The target is a sulfurtransferase from an unclassified member of the Enterobacteriaceae. Its binding site here consisted of two helical stretches and the loop between them, and the binder was an 83-residue minibinder.

Target sequence: MNKKINEWNTHIAKKLAIQENIILTTEHLEIIYIFKQLYNKFHTLPNMVILVNVIKNKYGILKGNSIYIHKLFPNGAIRQIAYISGLKEITVCL

Starting binder: MESSSSVLFFLQQLSEMKNYEDLLEAMREAIRNGSGDTARIARKAYQALQKLDLSGKSDKELVQIAYNIFIKVLLEDIEEDDN

In the starting model, binder helix 1 lay against target F42, I50 and the loop residues T44 and P46. Helix 3 also touched F42, while helix 4 ran across target Q37, L38, K41, F42, N53, V54, N57 and K58. All structures here, and all gains, losses and ties, were computed rather than measured. Each variant was made from the best design up to that point, called the template, and edits always refer to binder residues.

## Variant 1: I71->Q + E79->D

As a variant of the starting template, I71->Q + E79->D was predicted to be a far weaker binder. On helix 4, I71 had rested against target N53, V54 and N57, and E79 had formed a salt bridge with target K58. No reliable pose emerged. Glutamine may have spoiled the hydrophobic contact, or the shorter aspartate may have fallen short of the lysine.

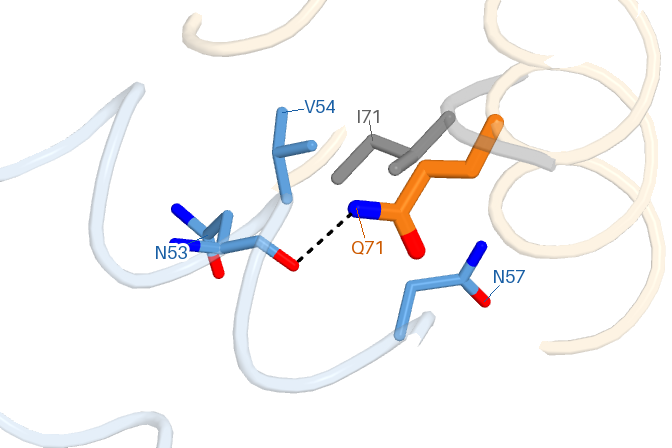
I71->Q beside target N53, V54 and N57, with the old side chain gray, the new one orange and target residues blue. These views use one predicted model apiece and draw its polar contacts as dashes; the description keeps to bonds found in a majority of the models.

## Variant 2: V7->A + L75->F

For V7->A + L75->F, predicted affinity was far lower than the template's. V7 on helix 1 had touched target F42, and L75 on helix 4 had sat against target V54, N57 and K58. The variant could not be placed with confidence, so lost packing from alanine and crowding from phenylalanine both remained possible.

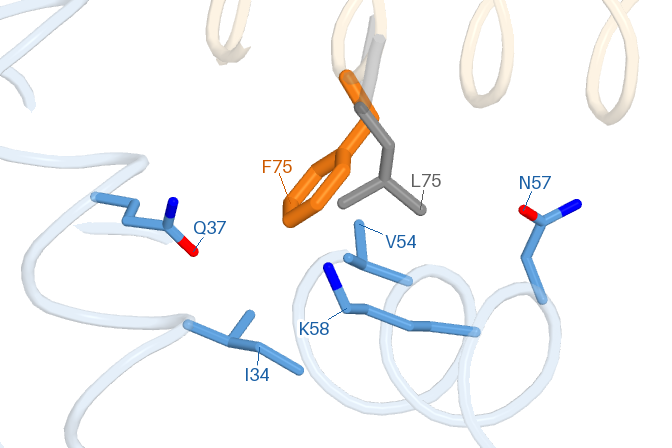
L75->F with target I34, Q37, V54, N57 and K58.

## Variant 3: L11->W + Q12->K

Following L11->W + Q12->K, the binder was expected to bind much more weakly. On helix 1, L11 had contacted target I50 and Q12 had hydrogen-bonded to target N47. The pair put a bulky ring and a positive charge side by side, but there was no dependable structure to show which mattered.

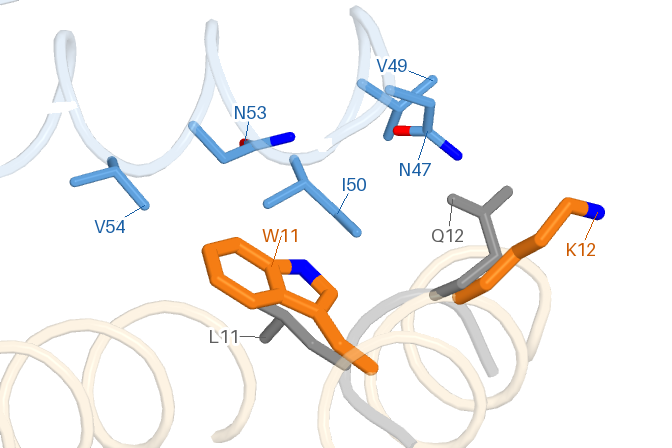
L11->W + Q12->K near target N47, V49, I50, N53 and V54.

## Variant 4: F9->V + N68->D

F9->V + N68->D was a stronger predicted binder and became the template. F9 on helix 1 had made no steady contact, and V9 only grazed target T44. On helix 4, D68 kept the backbone hydrogen bond to target N57. These nearly unchanged contacts did not explain the gain.

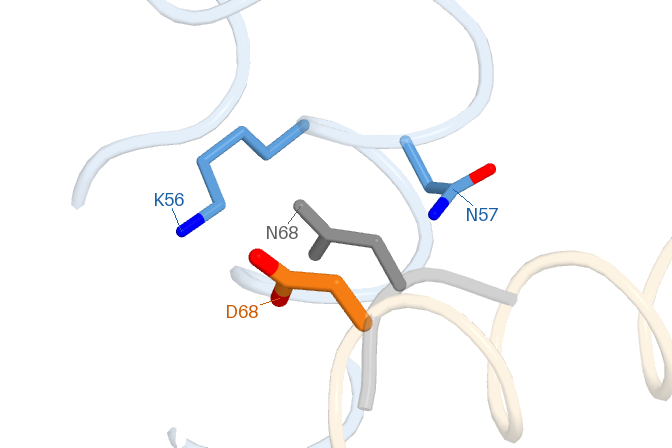
N68->D beside target K56 and N57.

## Variant 5: S6->E + D37->A

With S6->E + D37->A, computed affinity fell below the template's. The binder's loop residue S6 had touched target F42 and hydrogen-bonded to T44, whereas E6 held no stable contact. On helix 3, A37 still met target F42, as D37 had. Losing the small serine's hydrogen bond was a plausible cost, though the alanine may have contributed.

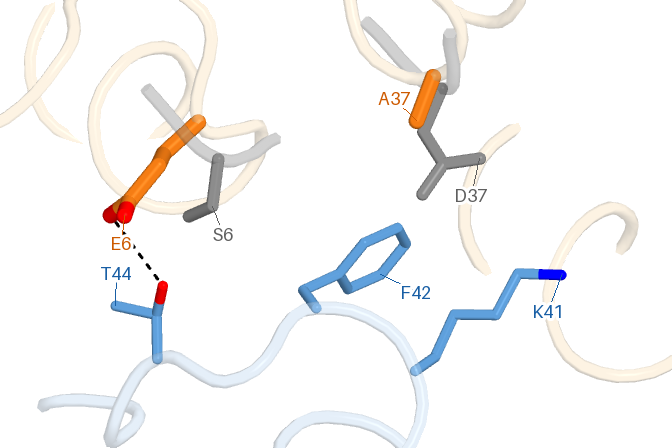
S6->E + D37->A with target K41, F42 and T44.

## Variant 6: Q12->K + E79->V

After Q12->K + E79->V, modelled binding was much weaker. K12 only brushed target N47, where glutamine had made a hydrogen bond. V79 gave up the salt bridge to target K58 and found nothing in its place. A short hydrophobic side chain cannot pair with a lysine's charge, which probably accounted for part of the drop.

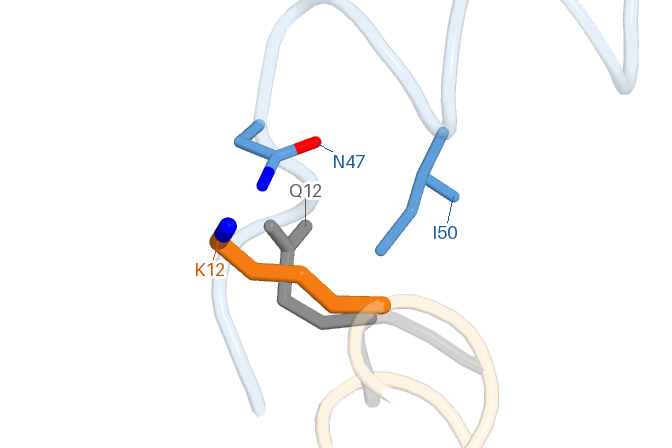
Q12->K near target N47 and I50.

## Variant 7: L11->Y + I78->L

L11->Y + I78->L was predicted to be a weaker binder than the template. Y11 extended its contacts from target I50 to V49 and N53, while binder Y67 stopped packing against N53. On helix 4, L78 kept target Q37, L38 and K41 but lost F42. Binder D68 also lost its backbone hydrogen bond to target N57, and D77 gained one to target K41. The new side-chain shapes may have shifted helix 4 into a poorer fit.

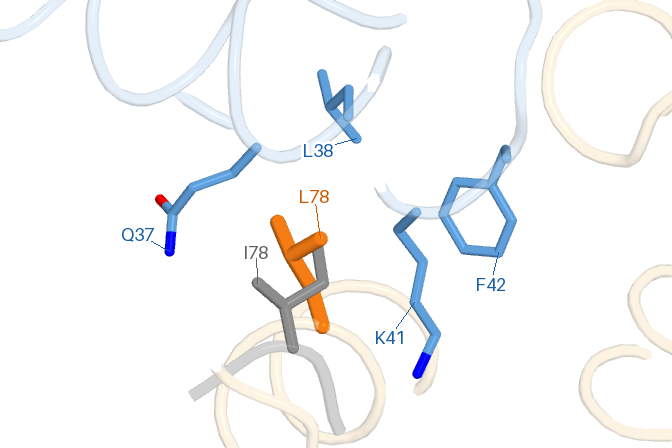
I78->L among target Q37, L38, K41 and F42.

## Variant 8: Q12->F + L74->D

Predicted affinity for Q12->F + L74->D was far lower, with no trustworthy pose. Phenylalanine's side chain could not reproduce Q12's hydrogen bond to target N47. L74 on helix 4 had leaned on target F42, and burying a carboxylate against that ring would likely be costly.

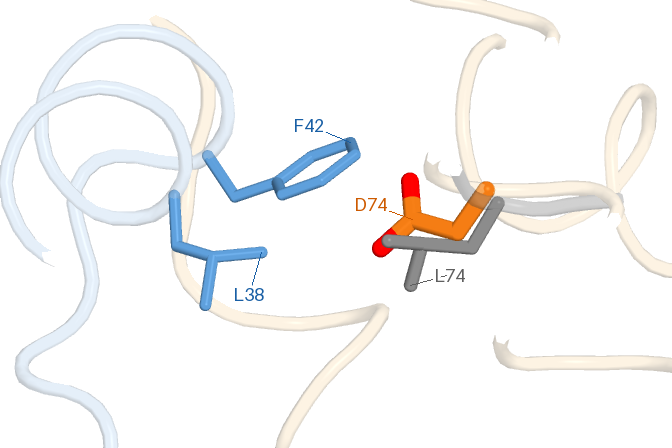
L74->D near target L38 and F42, with the variant laid onto the earlier design's pose.

## Variant 9: L8->F + D37->W

Following L8->F + D37->W, the design was computed to bind much more weakly. On helix 1, F8 kept leucine's contacts with target L38, F42, T44, P46 and I50 and added L45. W37 reached target K41 as well as F42. However, binder S6 and Q12 lost their hydrogen bonds, and L75 left target N57. The added bulk may have unsettled the surrounding interface.

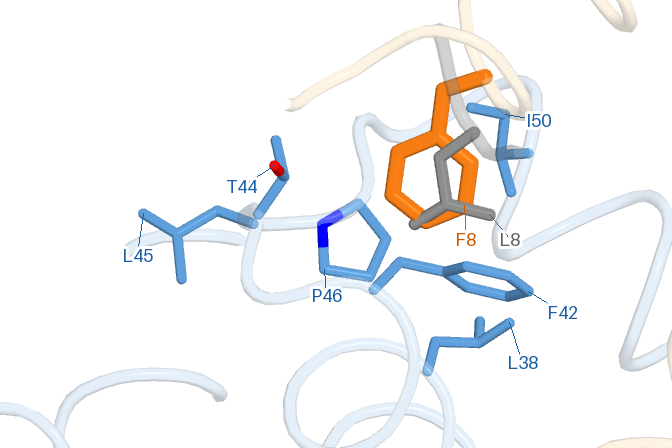
L8->F with target L38, F42, T44, L45, P46 and I50.

## Variant 10: D68->N + I71->L

D68->N + I71->L gave a weaker predicted binder. N68 retained the backbone hydrogen bond to target N57, while L71 kept target N53 and N57 but lost V54. Isoleucine branches closer to the backbone and may have fitted that valine better, although the reversion at 68 could also have mattered.

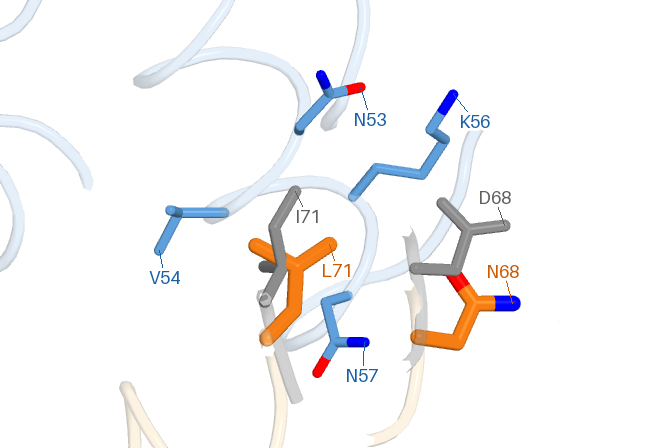
D68->N + I71->L beside target N53, V54, K56 and N57.

## Variant 11: M1->N + L8->F

For M1->N + L8->F, predicted affinity was higher, and both edits entered the template. Neither residue at position 1 made steady contact. F8 again added target L45 to leucine's contacts, and binder S6 and Q12 again lost their hydrogen bonds to target T44 and N47. Broader aromatic packing against the loop probably outweighed those bonds. This also pointed to D37->W as the likely problem in variant 9, though M1->N was not tested separately.

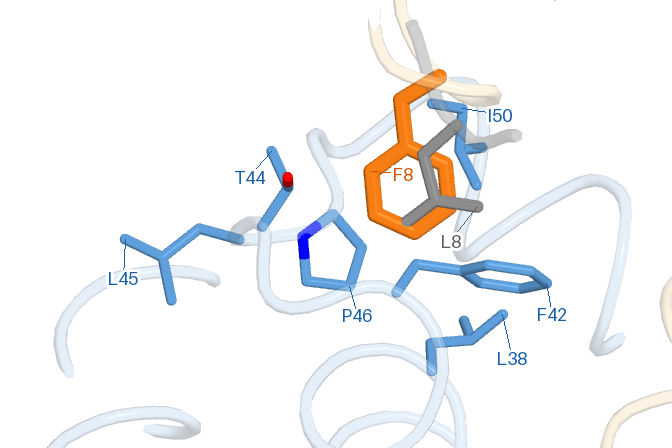
L8->F against target loop residues T44, L45 and P46, with L38, F42 and I50.

## Variant 12: S4->L + D68->N

After S4->L + D68->N, the binder was expected to bind more weakly. Loop position 4, previously without steady contact, now skimmed target T44, and binder S5 settled against it too. N68 formed a backbone hydrogen bond to target N57, which D68 only grazed in this template, but binder L75 lost N57. These mixed changes gave no clear reason for the decline.

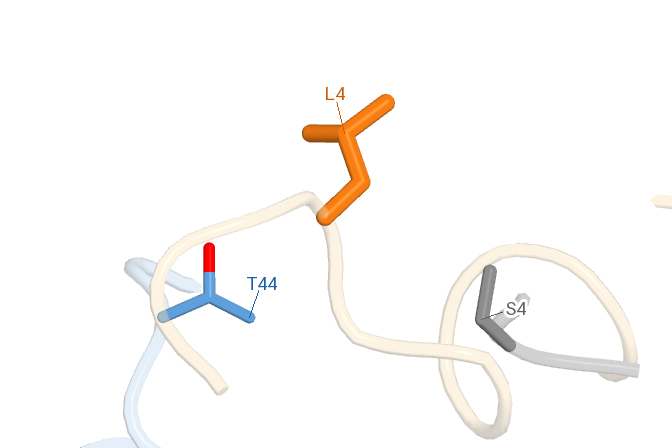
S4->L near target T44, with the old binder laid onto the new pose.

## Variant 13: D68->Y + K72->R

D68->Y + K72->R was modelled as about as effective a binder as the template, which stayed unchanged. Both helix 4 positions went from glancing contact with target N57 to packing and hydrogen bonding with it, Y68 by a backbone bond. Binder L75 lost N57, so the new contacts may simply have replaced an old one.

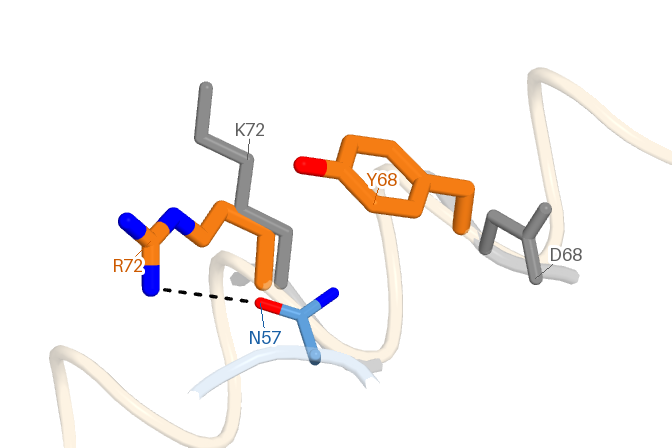
D68->Y + K72->R around target N57.

## Variant 14: L75->F + I78->D

With L75->F + I78->D, computed affinity was far lower and the pose was uncertain. L75 had contacted target N57 and K58, and I78 had nestled among target Q37, L38, K41 and F42. Aspartate probably suited that largely nonpolar contact poorly, despite the nearby lysine. L75->F had now appeared in two large losses, but never alone.

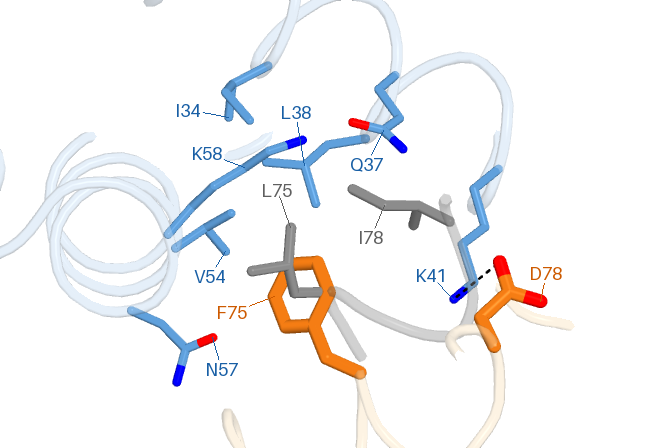
L75->F + I78->D with target Q37, L38, K41, V54, N57 and K58.

## Variant 15: L74->D + L75->E

Following L74->D + L75->E, predicted binding was much weaker, and no convincing complex formed. The leucines had covered target F42, N57 and K58. Adjacent acids would remove hydrophobic packing and be costly to strip of water, and any attraction to K58 apparently did not compensate.

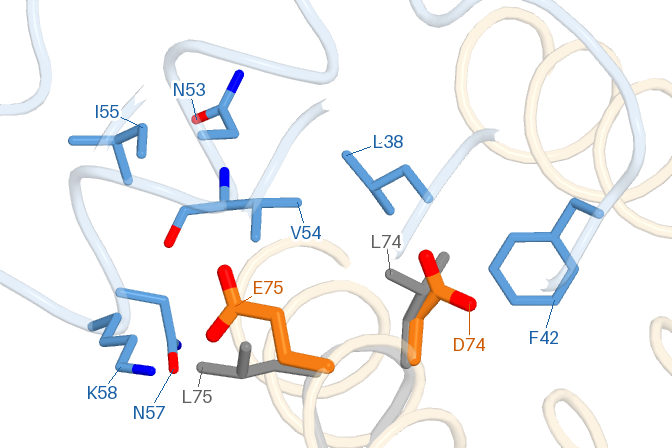
L74->D + L75->E near target L38, F42, V54, N57 and K58, with the variant laid onto the earlier design's pose.

## Variant 16: F8->Y + L74->Y

F8->Y + L74->Y was a far weaker predicted binder, without a reliable pose. F8 had lain along the target loop, and both original residues had touched target F42. The new hydroxyl at 8 may have lacked a partner, or the larger ring at 74 may have lacked room.

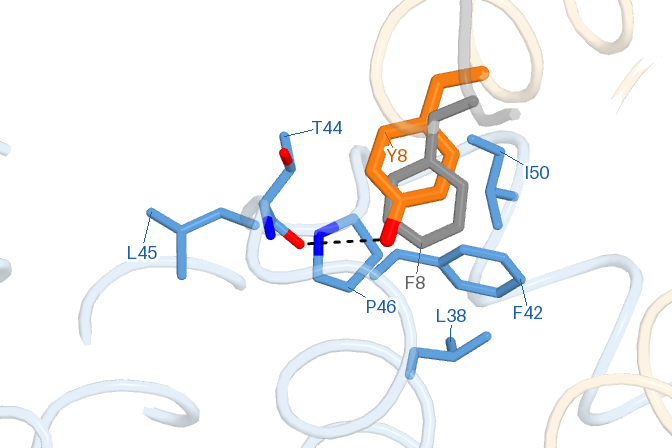
F8->Y with target L38, F42, T44, L45, P46 and I50.

## Variant 17: L11->W + I78->L

Modelled affinity for L11->W + I78->L was lower than the template's. Much as in variant 7, W11 added target V49 and N53 to I50, binder Y67 lost its packing with N53, and L78 lost target F42. Binder Q12 gained target V49, while L75 lost target N57. The repeat suggested that large rings at 11 competed with Y67, or that leucine fitted position 78 less well than isoleucine.

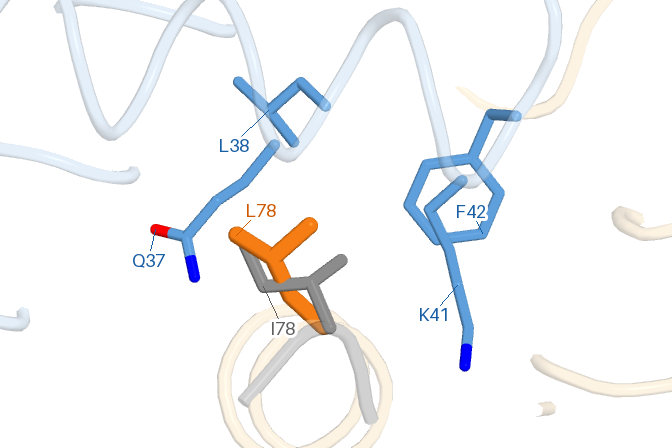
I78->L beside target Q37, L38, K41 and F42.

## Variant 18: F8->T + D82->L

After F8->T + D82->L, the design was predicted to bind much more weakly. T8 hydrogen-bonded to target T44 and still touched I50, but gave up L38, F42, L45 and P46. At the end of helix 4, L82 stayed against target Q37 without aspartate's hydrogen bond. The lost packing at 8 seemed the larger cost, though the edits were not separated.

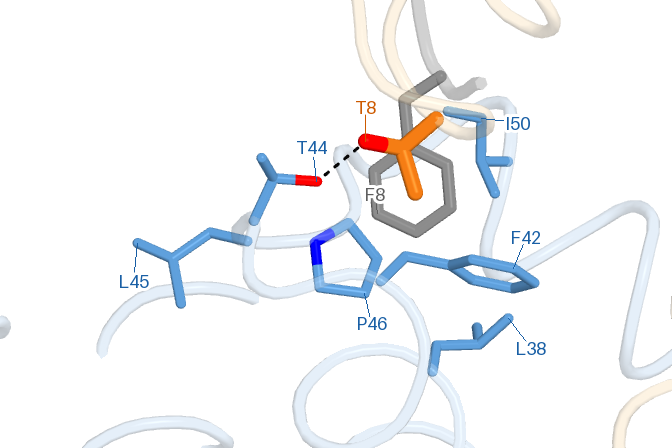
F8->T among target L38, F42, T44, L45, P46 and I50.

## Variant 19: V7->P + D77->A

V7->P + D77->A was a stronger predicted binder and became the template. P7 touched target F42 as valine had, while A77 on helix 4 traded a salt bridge with target K41 for faint contact. The contacts did not account for the gain. Proline often suits a helix's first turn and alanine favors helices more than aspartate does, so either may have steadied the binder.

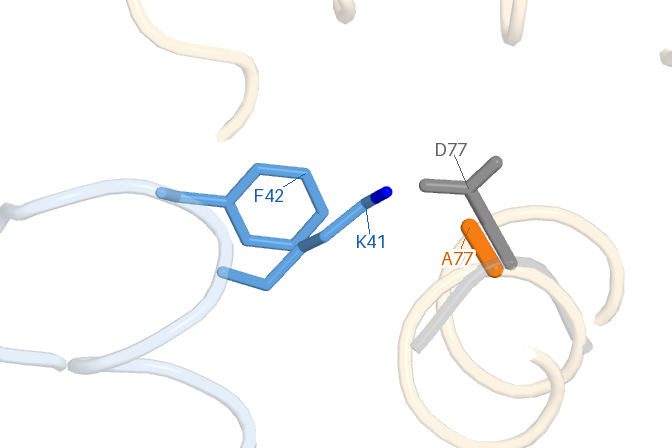
D77->A near target K41 and F42.

## The resulting design

Variant 19 was the best design overall, with a confidently modelled interface and far better predicted binding than the start. It carried M1->N + V7->P + L8->F + F9->V + N68->D + D77->A.

Final binder: NESSSSPFVFLQQLSEMKNYEDLLEAMREAIRNGSGDTARIARKAYQALQKLDLSGKSDKELVQIAYDIFIKVLLEAIEEDDN

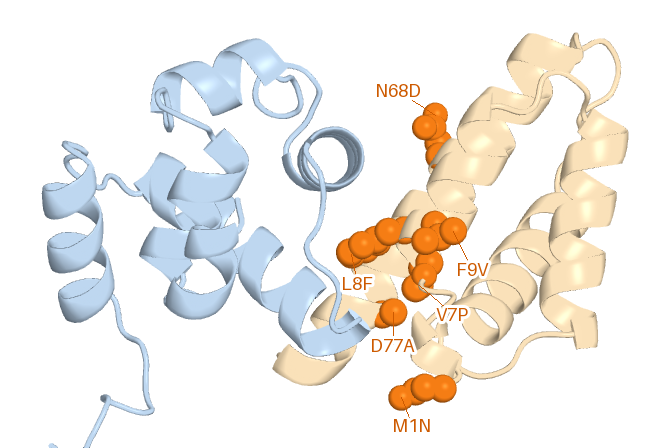
The whole final complex, with the target pale blue, the binder pale orange and side chains that differ from the start as orange spheres.

## What the target wants

The predictions favored a closely fitted hydrophobic cluster around target F42, made of binder P7, F8, I41, L74 and I78, with phenylalanine at 8 also covering the target loop. Beside it, they favored aliphatic side chains: L11 against target I50, and I71 and L75 against target V54 and N57. At the edge, the best design kept the acids E79, D81 and D82, facing target K58, K41 and Q37 respectively. The D77 salt bridge and the S6 and Q12 hydrogen bonds could be given up.

Because edits came in pairs, the cautions for single positions are inferences. The predictions disfavored polar or charged replacements at binder 8, 71, 74, 75 and 78, large rings at 11, 37, 74 and 75, and shortening or neutralizing E79. Even leucine in place of isoleucine at 71 or 78 accompanied lost contacts and weaker predicted binding, so side-chain shape appeared to matter along with hydrophobicity.